Engineer: The target is a pyridoxamine 5'-phosphate oxidase putative domain-containing protein from Anaeromyxobacter: MISHDLSAFLESGVSILLASRDARLVPDCVRAVGARVEAGGTELTVLVPEASAGRCPAALRESGRVAVMFSRPTDHHTIQVKGQVAALAPAAEAERPLVERYTCALARELALVGVPPRLTLRVDRWPCLAVRLRVDGLFVQTPGPGAGAPLGTAVPPERAP

The starting antibody Fv, numbered sequentially along each chain, is: VH: QVQLVQSGAEVKKPGSSVKVSCKASGYSFSRAPMHWVRQAPGQGLEWMGEIWPIYDYRDYNQRFKGRVTITADESTSTAYMELSSLRSEDTAVYYCARDKGRNSWYIAIWGQGTLVTVSS VL: DIVMTQTPLSLSVTPGQPASISCRSSQSLLLLLGRTGLHWYLQKPGQSPQLLIYEVSNRASGVPDRFSGSGSGTDFTLKISRVEAEDVGVYYCMQSIEVPDTFGQGTKLEIK

A model of the two together, with the target as the first chain:
Amino acid sequence: MISHDLSAFLESGVSILLASRDARLVPDCVRAVGARVEAGGTELTVLVPEASAGRCPAALRESGRVAVMFSRPTDHHTIQVKGQVAALAPAAEAERPLVERYTCALARELALVGVPPRLTLRVDRWPCLAVRLRVDGLFVQTPGPGAGAPLGTAVPPERAP
Amino acid sequence: QVQLVQSGAEVKKPGSSVKVSCKASGYSFSRAPMHWVRQAPGQGLEWMGEIWPIYDYRDYNQRFKGRVTITADESTSTAYMELSSLRSEDTAVYYCARDKGRNSWYIAIWGQGTLVTVSS
Amino acid sequence: DIVMTQTPLSLSVTPGQPASISCRSSQSLLLLLGRTGLHWYLQKPGQSPQLLIYEVSNRASGVPDRFSGSGSGTDFTLKISRVEAEDVGVYYCMQSIEVPDTFGQGTKLEIK
Repeated sequence: MISHDLSAFLESGVSILLASRDARLVPDCVRAVGARVEAGGTELTVLVPEASAGRCPAALRESGRVAVMFSRPTDHHTIQVKGQVAALAPAAEAERPLVERYTCALARELALVGVPPRLTLRVDRWPCLAVRLRVDGLFVQTPGPGAGAPLGTAVPPERAP
Repeated sequence: QVQLVQSGAEVKKPGSSVKVSCKASGYSFSRAPMHWVRQAPGQGLEWMGEIWPIYDYRDYNQRFKGRVTITADESTSTAYMELSSLRSEDTAVYYCARDKGRNSWYIAIWGQGTLVTVSS
Repeated sequence: DIVMTQTPLSLSVTPGQPASISCRSSQSLLLLLGRTGLHWYLQKPGQSPQLLIYEVSNRASGVPDRFSGSGSGTDFTLKISRVEAEDVGVYYCMQSIEVPDTFGQGTKLEIK
């Protein structure tokens, strides 16, 4: 279950990369442009611009498995979310404000590492595909000694180490 | 068909404020940034600031920070620039201007300009 | 702030002759996305500025092909192959990569 503090991180102006977890279909690693933790904290919706989605939607349909990497630009704090694809559909117009808020938040974070905000704000990220995933793993991937460590008990209880 | 139409000329006293309006027609107001640029008599162009209505985001030239406020009303497709604590050196033509589209990187469309004269 | 320096500041040209205007920036105008944020505007007497050239070398709609732009990095040039009477006015280069946007000082073109 994704905690309130983790939800705030995942929904902030962090860099988001999404890929299928099926190595046979060399996944396009694609940039996502917003995320929302669903009620209950067991599902996540991630928005991917249609123009840059490439072959990723096909790979997701074929494997049914997805990984999403969330990285803060300022310190590279990185969380990986793994799960199964629950839905893949065009994002509804009601999701557009989420992408717009994300764009502004990302612009502010990137400014702290020297990227002028207008470079981020000028890119049009709509329309999007909505990727809903059922979370089955949460991992710290921050570069350093702890990289790859599980982040608590997001994995179902019957899954013993 | 794409136009930016500004409010009329104004004469102001030092220490007062002016608010210039800019109405956009013929395209979506919120999908491109709106800029404000001024030109003192016989002088060059000076960028004052921008508003990005779709992001609710504003940025200003540091030289005007504290005196300039840029706003927008999406329901009327109108942007506003308010300059406070006016001085005689603020006498200028004030232009609104916008990019061609959000993925463009250049001002493409200019309003007709609004002369603001600051005199006692 | 990025400083934009134009030369010459004034240019007097016989009709039908070429003209060339230089613009130099205090830092590279190459964008992280591989585009260059350098543009040219013409302000004819009594008029608002109008876009002439965008992103170094692209003519705006309706701009005659006697206008061309070139350059890279920090050095840019606007050329008019054959100056006509309608070309009189002040030419400005402008950078759009960093806030505040900045213009060159302007180059006044006159007909001899």

Analyst: Every structure and binding outcome here is computed rather than measured.

Engineer: Does the light R35K design hold the target more tightly?

Analyst: Seemingly yes, by a large predicted margin. Neither arginine nor lysine at this CDR-L1 position keeps a steady contact with the target, so the contacts don't explain the gain. This design becomes the reference, which later edits build on and are compared with.

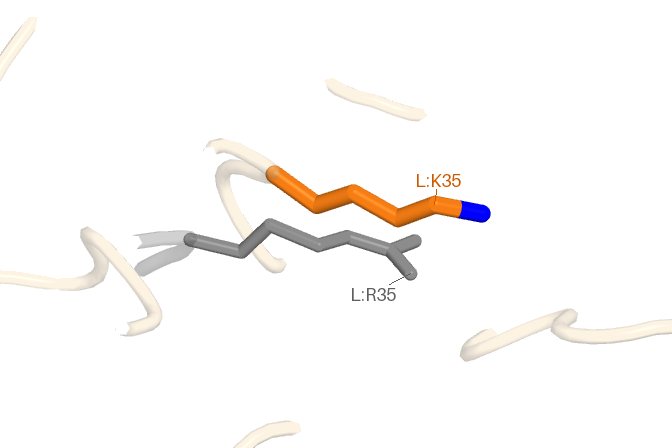
Light R35K, with the old side chain gray and the new one orange; target residues, blue in close-ups, are too distant to appear. These views use one predicted model apiece and draw its polar contacts as dashes; a bond that most other predictions lack is treated as absent in the text.

Engineer: With heavy W52Y and D99N, would it lose grip?

Analyst: No, its predicted grip tightens, and this becomes the reference. In CDR-H2, Trp52 rests against target Leu121 and Arg122, while the smaller tyrosine keeps only Leu121. Position 99 in CDR-H3 grazes target Arg122 either way. Heavy Trp105 gains contact with target Arg118, and heavy Asn103 loses a hydrogen bond to the backbone of target Asp124. Neither edit can be credited alone.

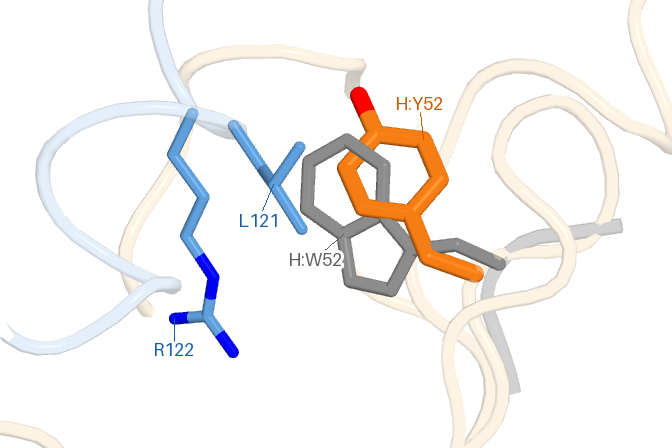
Heavy W52Y with target Leu121 and Arg122.

Engineer: Is binding gained or reduced with heavy R31T, Y55S and R102K?

Analyst: Gained, in the prediction, and all three join the reference. In CDR-H1, Thr31 gives up a salt bridge to target Glu100 but removes a positive charge beside target Arg96, probably easing repulsion. In CDR-H2, Ser55 stays against target Glu100, trading Thr103 and Leu121 for Cys104.

In CDR-H3, Lys102 keeps the salt bridge to target Glu100, loses the one to Asp124, and lies near target Arg125 instead of Arg96. Heavy Tyr52 now touches and hydrogen-bonds to target Arg122, and heavy Ile54 reaches target Pro97. This design alone can't apportion the gain.

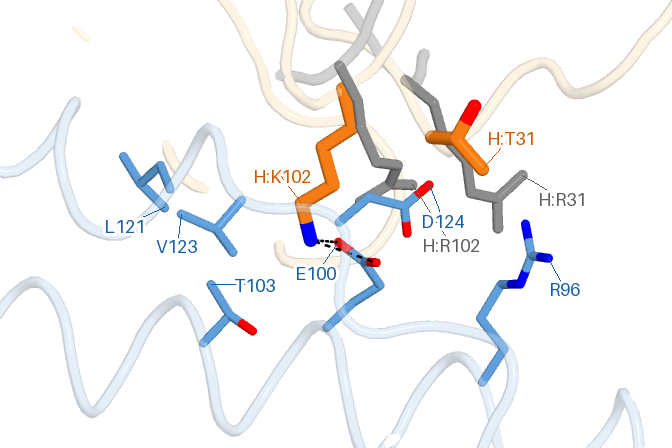
Heavy R102K and R31T with target Arg96, Glu100 and Asp124.

Engineer: Does light L33D give a tighter hold?

Analyst: Seemingly not; the modelled grip loosens greatly. Leu33 in CDR-L1 has no lasting target contact, and the variant can't be placed reliably, so no lost contact explains it. A charge in this leucine-rich loop might disturb its shape. The reference stands.

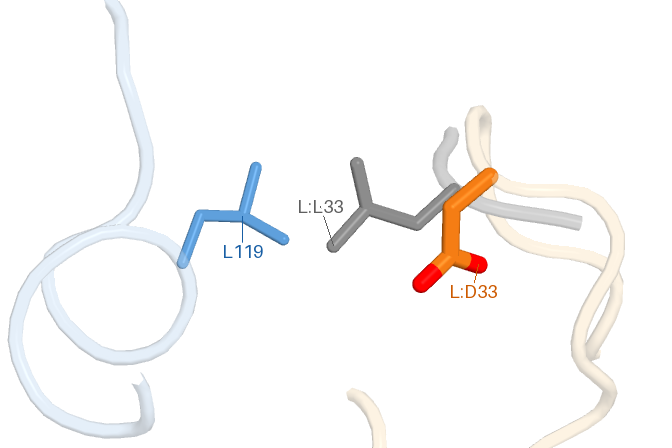
Light L33D overlaid on the reference pose, with target Leu119.

Engineer: Would combining heavy T31R and K102R with light L33D loosen the grip?

Analyst: Yes, the predictions show a steep loss and no dependable pose. In the reference, heavy Thr31 brushes target Arg96 and heavy Lys102 pairs with target Glu100. Light L33D is damaging by itself, so this says little about the arginines. None is kept.

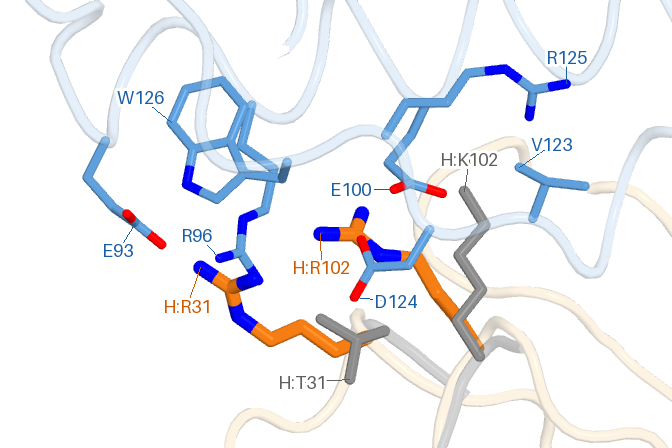
Heavy K102R and T31R overlaid on the reference pose, with target Arg96, Glu100, Asp124 and Arg125.

Engineer: Is binding gained or reduced with just heavy T31R and light L33D?

Analyst: Predicted binding is much reduced, again without a trustworthy pose. Keeping heavy Lys102, the partner of target Glu100, doesn't rescue the pair, and both edits are dropped.

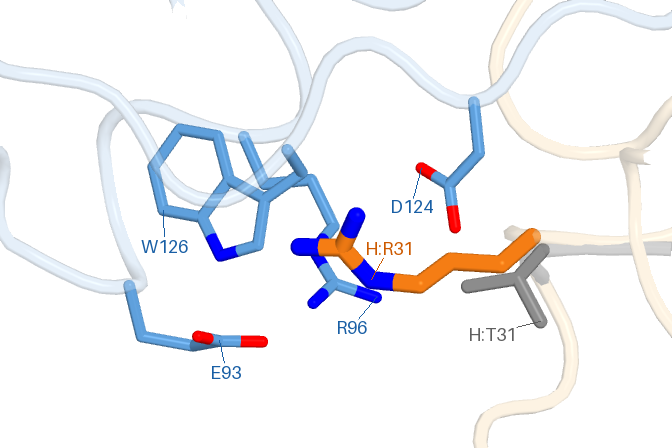
Heavy T31R overlaid on the reference pose, with target Glu93, Arg96, Asp124 and Trp126.

Engineer: Does the heavy Y52L design hold on more tightly?

Analyst: Seemingly not; its computed grip is far looser. Heavy Tyr52 lies against target Leu121 and Arg122 and hydrogen-bonds to the latter. Leucine is hydrophobic but has neither a flat ring nor a hydroxyl. That may be the cause, though the variant has no reliable pose to inspect. Tyrosine stays.

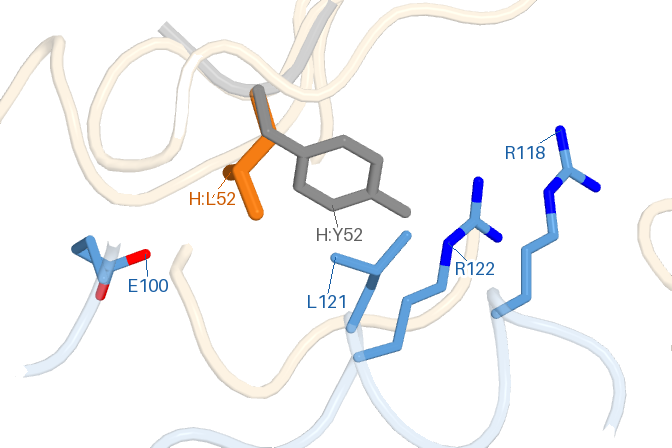
Heavy Y52L overlaid on the reference pose, with target Arg118, Leu121 and Arg122.

Engineer: Would heavy K102R alone cost any grip?

Analyst: No, the predicted grip stays about the same. Both side chains form a salt bridge with target Glu100 and lean on Asp124. Arginine adds a hydrogen bond to the backbone of target Leu121, while heavy Tyr52 loses its packing against target Arg122. Either long, positive side chain appears to serve, and the reference keeps lysine.

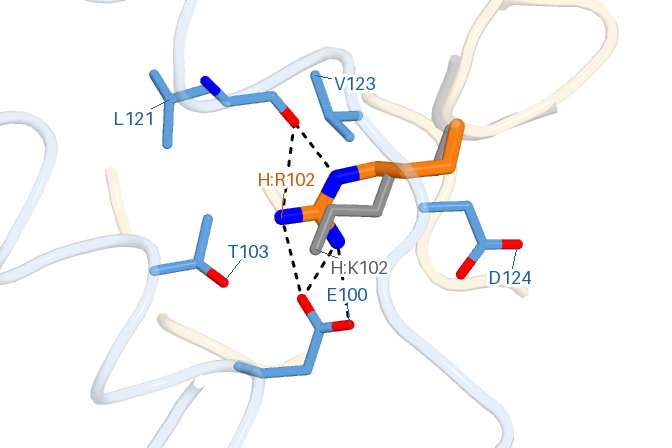
Heavy K102R with target Glu100, Leu121 and Asp124.

Engineer: Do heavy Y52I and N99D raise or reduce binding?

Analyst: They sharply reduce predicted binding, leaving the pose uncertain, and neither is kept. Heavy Asn99 only skims target Arg122, whereas heavy Tyr52 packs and hydrogen-bonds there. Losing the ring is a plausible cause, given the leucine result, but the two edits aren't separated.

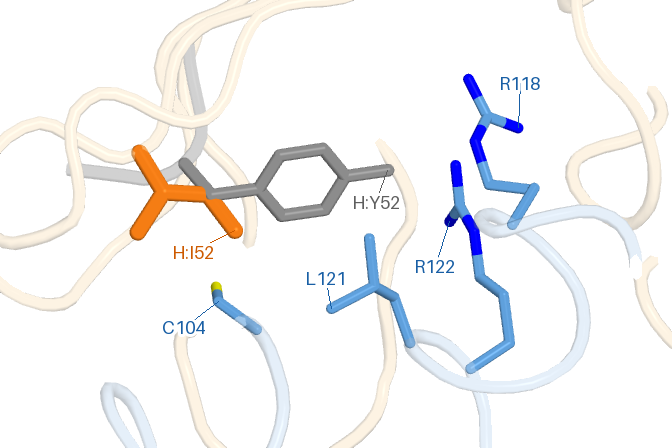
Heavy Y52I with target Cys104, Arg118, Leu121 and Arg122.

Engineer: Does heavy T31R by itself tighten the hold?

Analyst: Seemingly not; the modelled hold is far weaker. Arginine puts a positive charge back beside target Arg96. Heavy Ile54 loses target Pro97, and heavy Ser55 and Lys102 no longer pack against target Glu100. Repulsion may unsettle this side of the interface, which suggests that threonine contributes to the earlier three-edit gain. It stays.

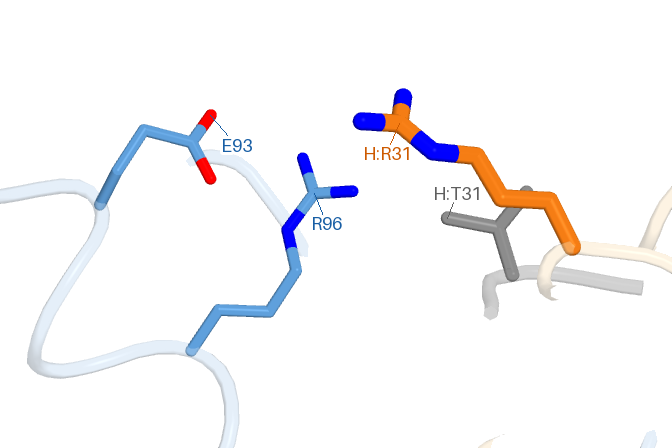
Heavy T31R with target Glu93 and Arg96.

Engineer: Would a design with heavy S30R, P33A and Y52A lose grip?

Analyst: Yes, it is expected to lose a great deal, and no convincing pose emerges. In the reference's CDR-H1, Ser30 has no steady target contact and Pro33 just reaches target Arg122. Alanine at heavy 52 strips away the ring and its hydrogen bond, but replacing proline could also alter the loop, so the blame can't be assigned. The reference is unchanged.

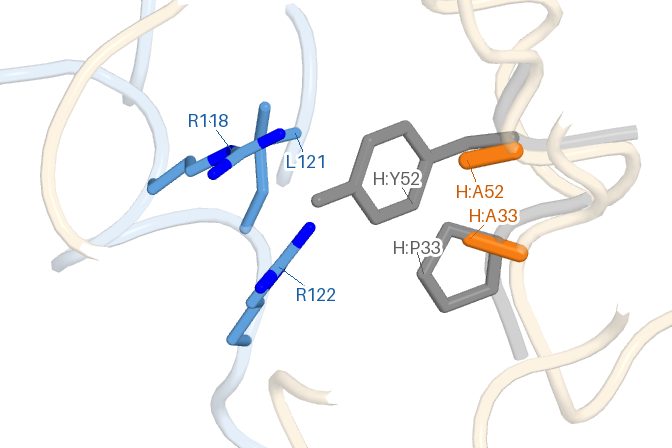
Heavy Y52A and P33A overlaid on the reference pose, with target Arg118, Leu121 and Arg122.

Engineer: Is binding gained or reduced with heavy T31R and K102R together?

Analyst: Greatly reduced, by prediction, so neither carries forward. Heavy Arg102 makes the same contacts as it does alone, while heavy Arg31 again sits near target Arg96. Heavy Ile54 loses target Pro97, and heavy Tyr57 loses target Arg108. The single edits point to T31R as the cause.

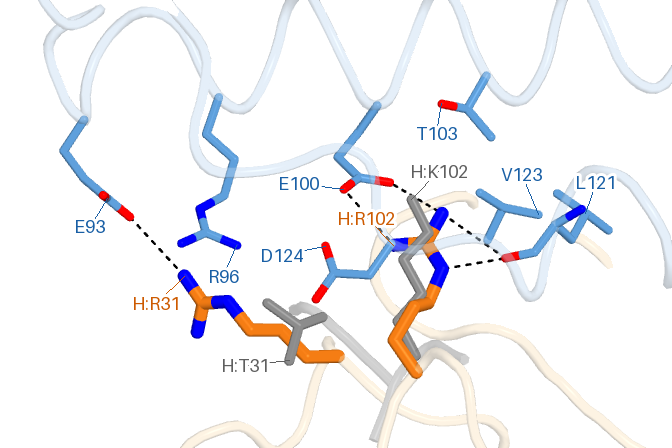
Heavy K102R and T31R with target Arg96, Glu100, Leu121 and Asp124.

Engineer: Do heavy S28T, S30N and H35G make it hold more tightly?

Analyst: Seemingly not; the predicted grip is much looser, with no settled pose. Neither CDR-H1 serine steadily contacts the target, and heavy His35 only grazes target Arg118 and Arg122, so direct contacts explain little. Glycine might remove support beneath the loops, but its effect isn't isolated. These edits are left out.

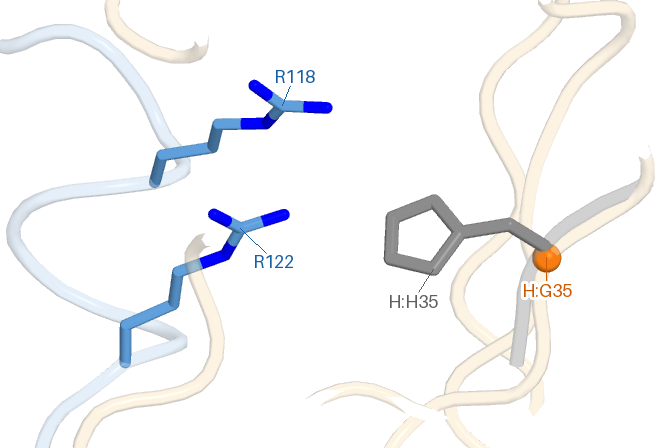
Heavy H35G overlaid on the reference pose, with target Arg118 and Arg122.

Engineer: If the heavy N99W design were made, would it lose grip?

Analyst: Yes, its computed grip loosens greatly. Asparagine lightly touches target Arg122, whereas tryptophan meets target Pro117 in a different binding pose. The bulky ring probably doesn't fit the original arrangement, and asparagine stays.

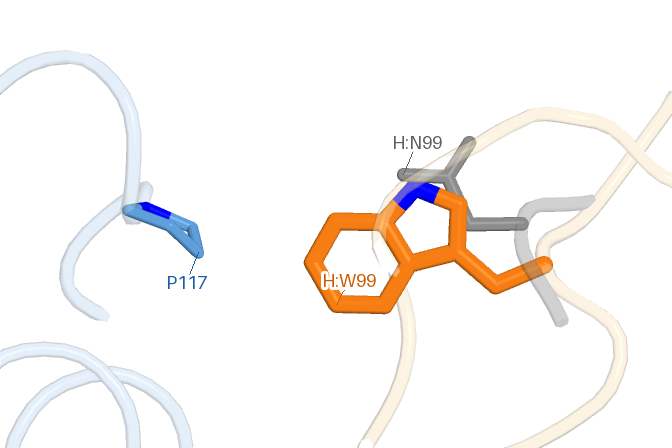
Heavy N99W with target Pro117, the reference binder overlaid on the new pose.

Engineer: Which design is best overall?

Analyst: The one carrying light R35K and heavy R31T, W52Y, Y55S, D99N and R102K. Its predicted binding is far better than the start's, with moderate confidence in the interface. Its sequence is: VH: QVQLVQSGAEVKKPGSSVKVSCKASGYSFSTAPMHWVRQAPGQGLEWMGEIYPISDYRDYNQRFKGRVTITADESTSTAYMELSSLRSEDTAVYYCARNKGKNSWYIAIWGQGTLVTVSS VL: DIVMTQTPLSLSVTPGQPASISCRSSQSLLLLLGKTGLHWYLQKPGQSPQLLIYEVSNRASGVPDRFSGSGSGTDFTLKISRVEAEDVGVYYCMQSIEVPDTFGQGTKLEIK

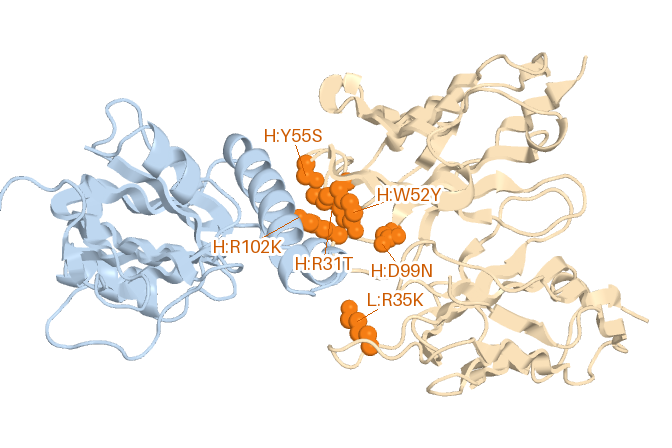
The whole final complex, with the target pale blue, the binder pale orange and side chains that differ from the start as orange spheres.

Engineer: What does this target want from a binder?

Analyst: The predictions favor acidic and aromatic side chains around target Arg118 through Arg122. Heavy Glu50 forms salt bridges with both arginines, while light Asp101 and the backbone of light Ser96 engage Arg118. Heavy Trp105 covers target Arg118, Leu119 and Arg122, and heavy Tyr57 covers target Cys104, Arg108, Pro117 and Leu121. Heavy Ile54 meets target Pro97 and Glu100, and heavy Asn103 meets target Asp124. These positions aren't varied, so their roles rest on modelled contacts.

Among the edited heavy positions, the predictions favor an aromatic ring at 52, lysine or arginine at 102 facing target Glu100, and small, neutral threonine at 31. Heavy Ser55 and Asn99 belong to the best design without a separately shown benefit, and light Lys35 helps for unclear reasons. They disfavor arginine at heavy 31 beside target Arg96, aliphatic side chains at heavy 52, tryptophan's bulk at heavy 99, and aspartate at light 33.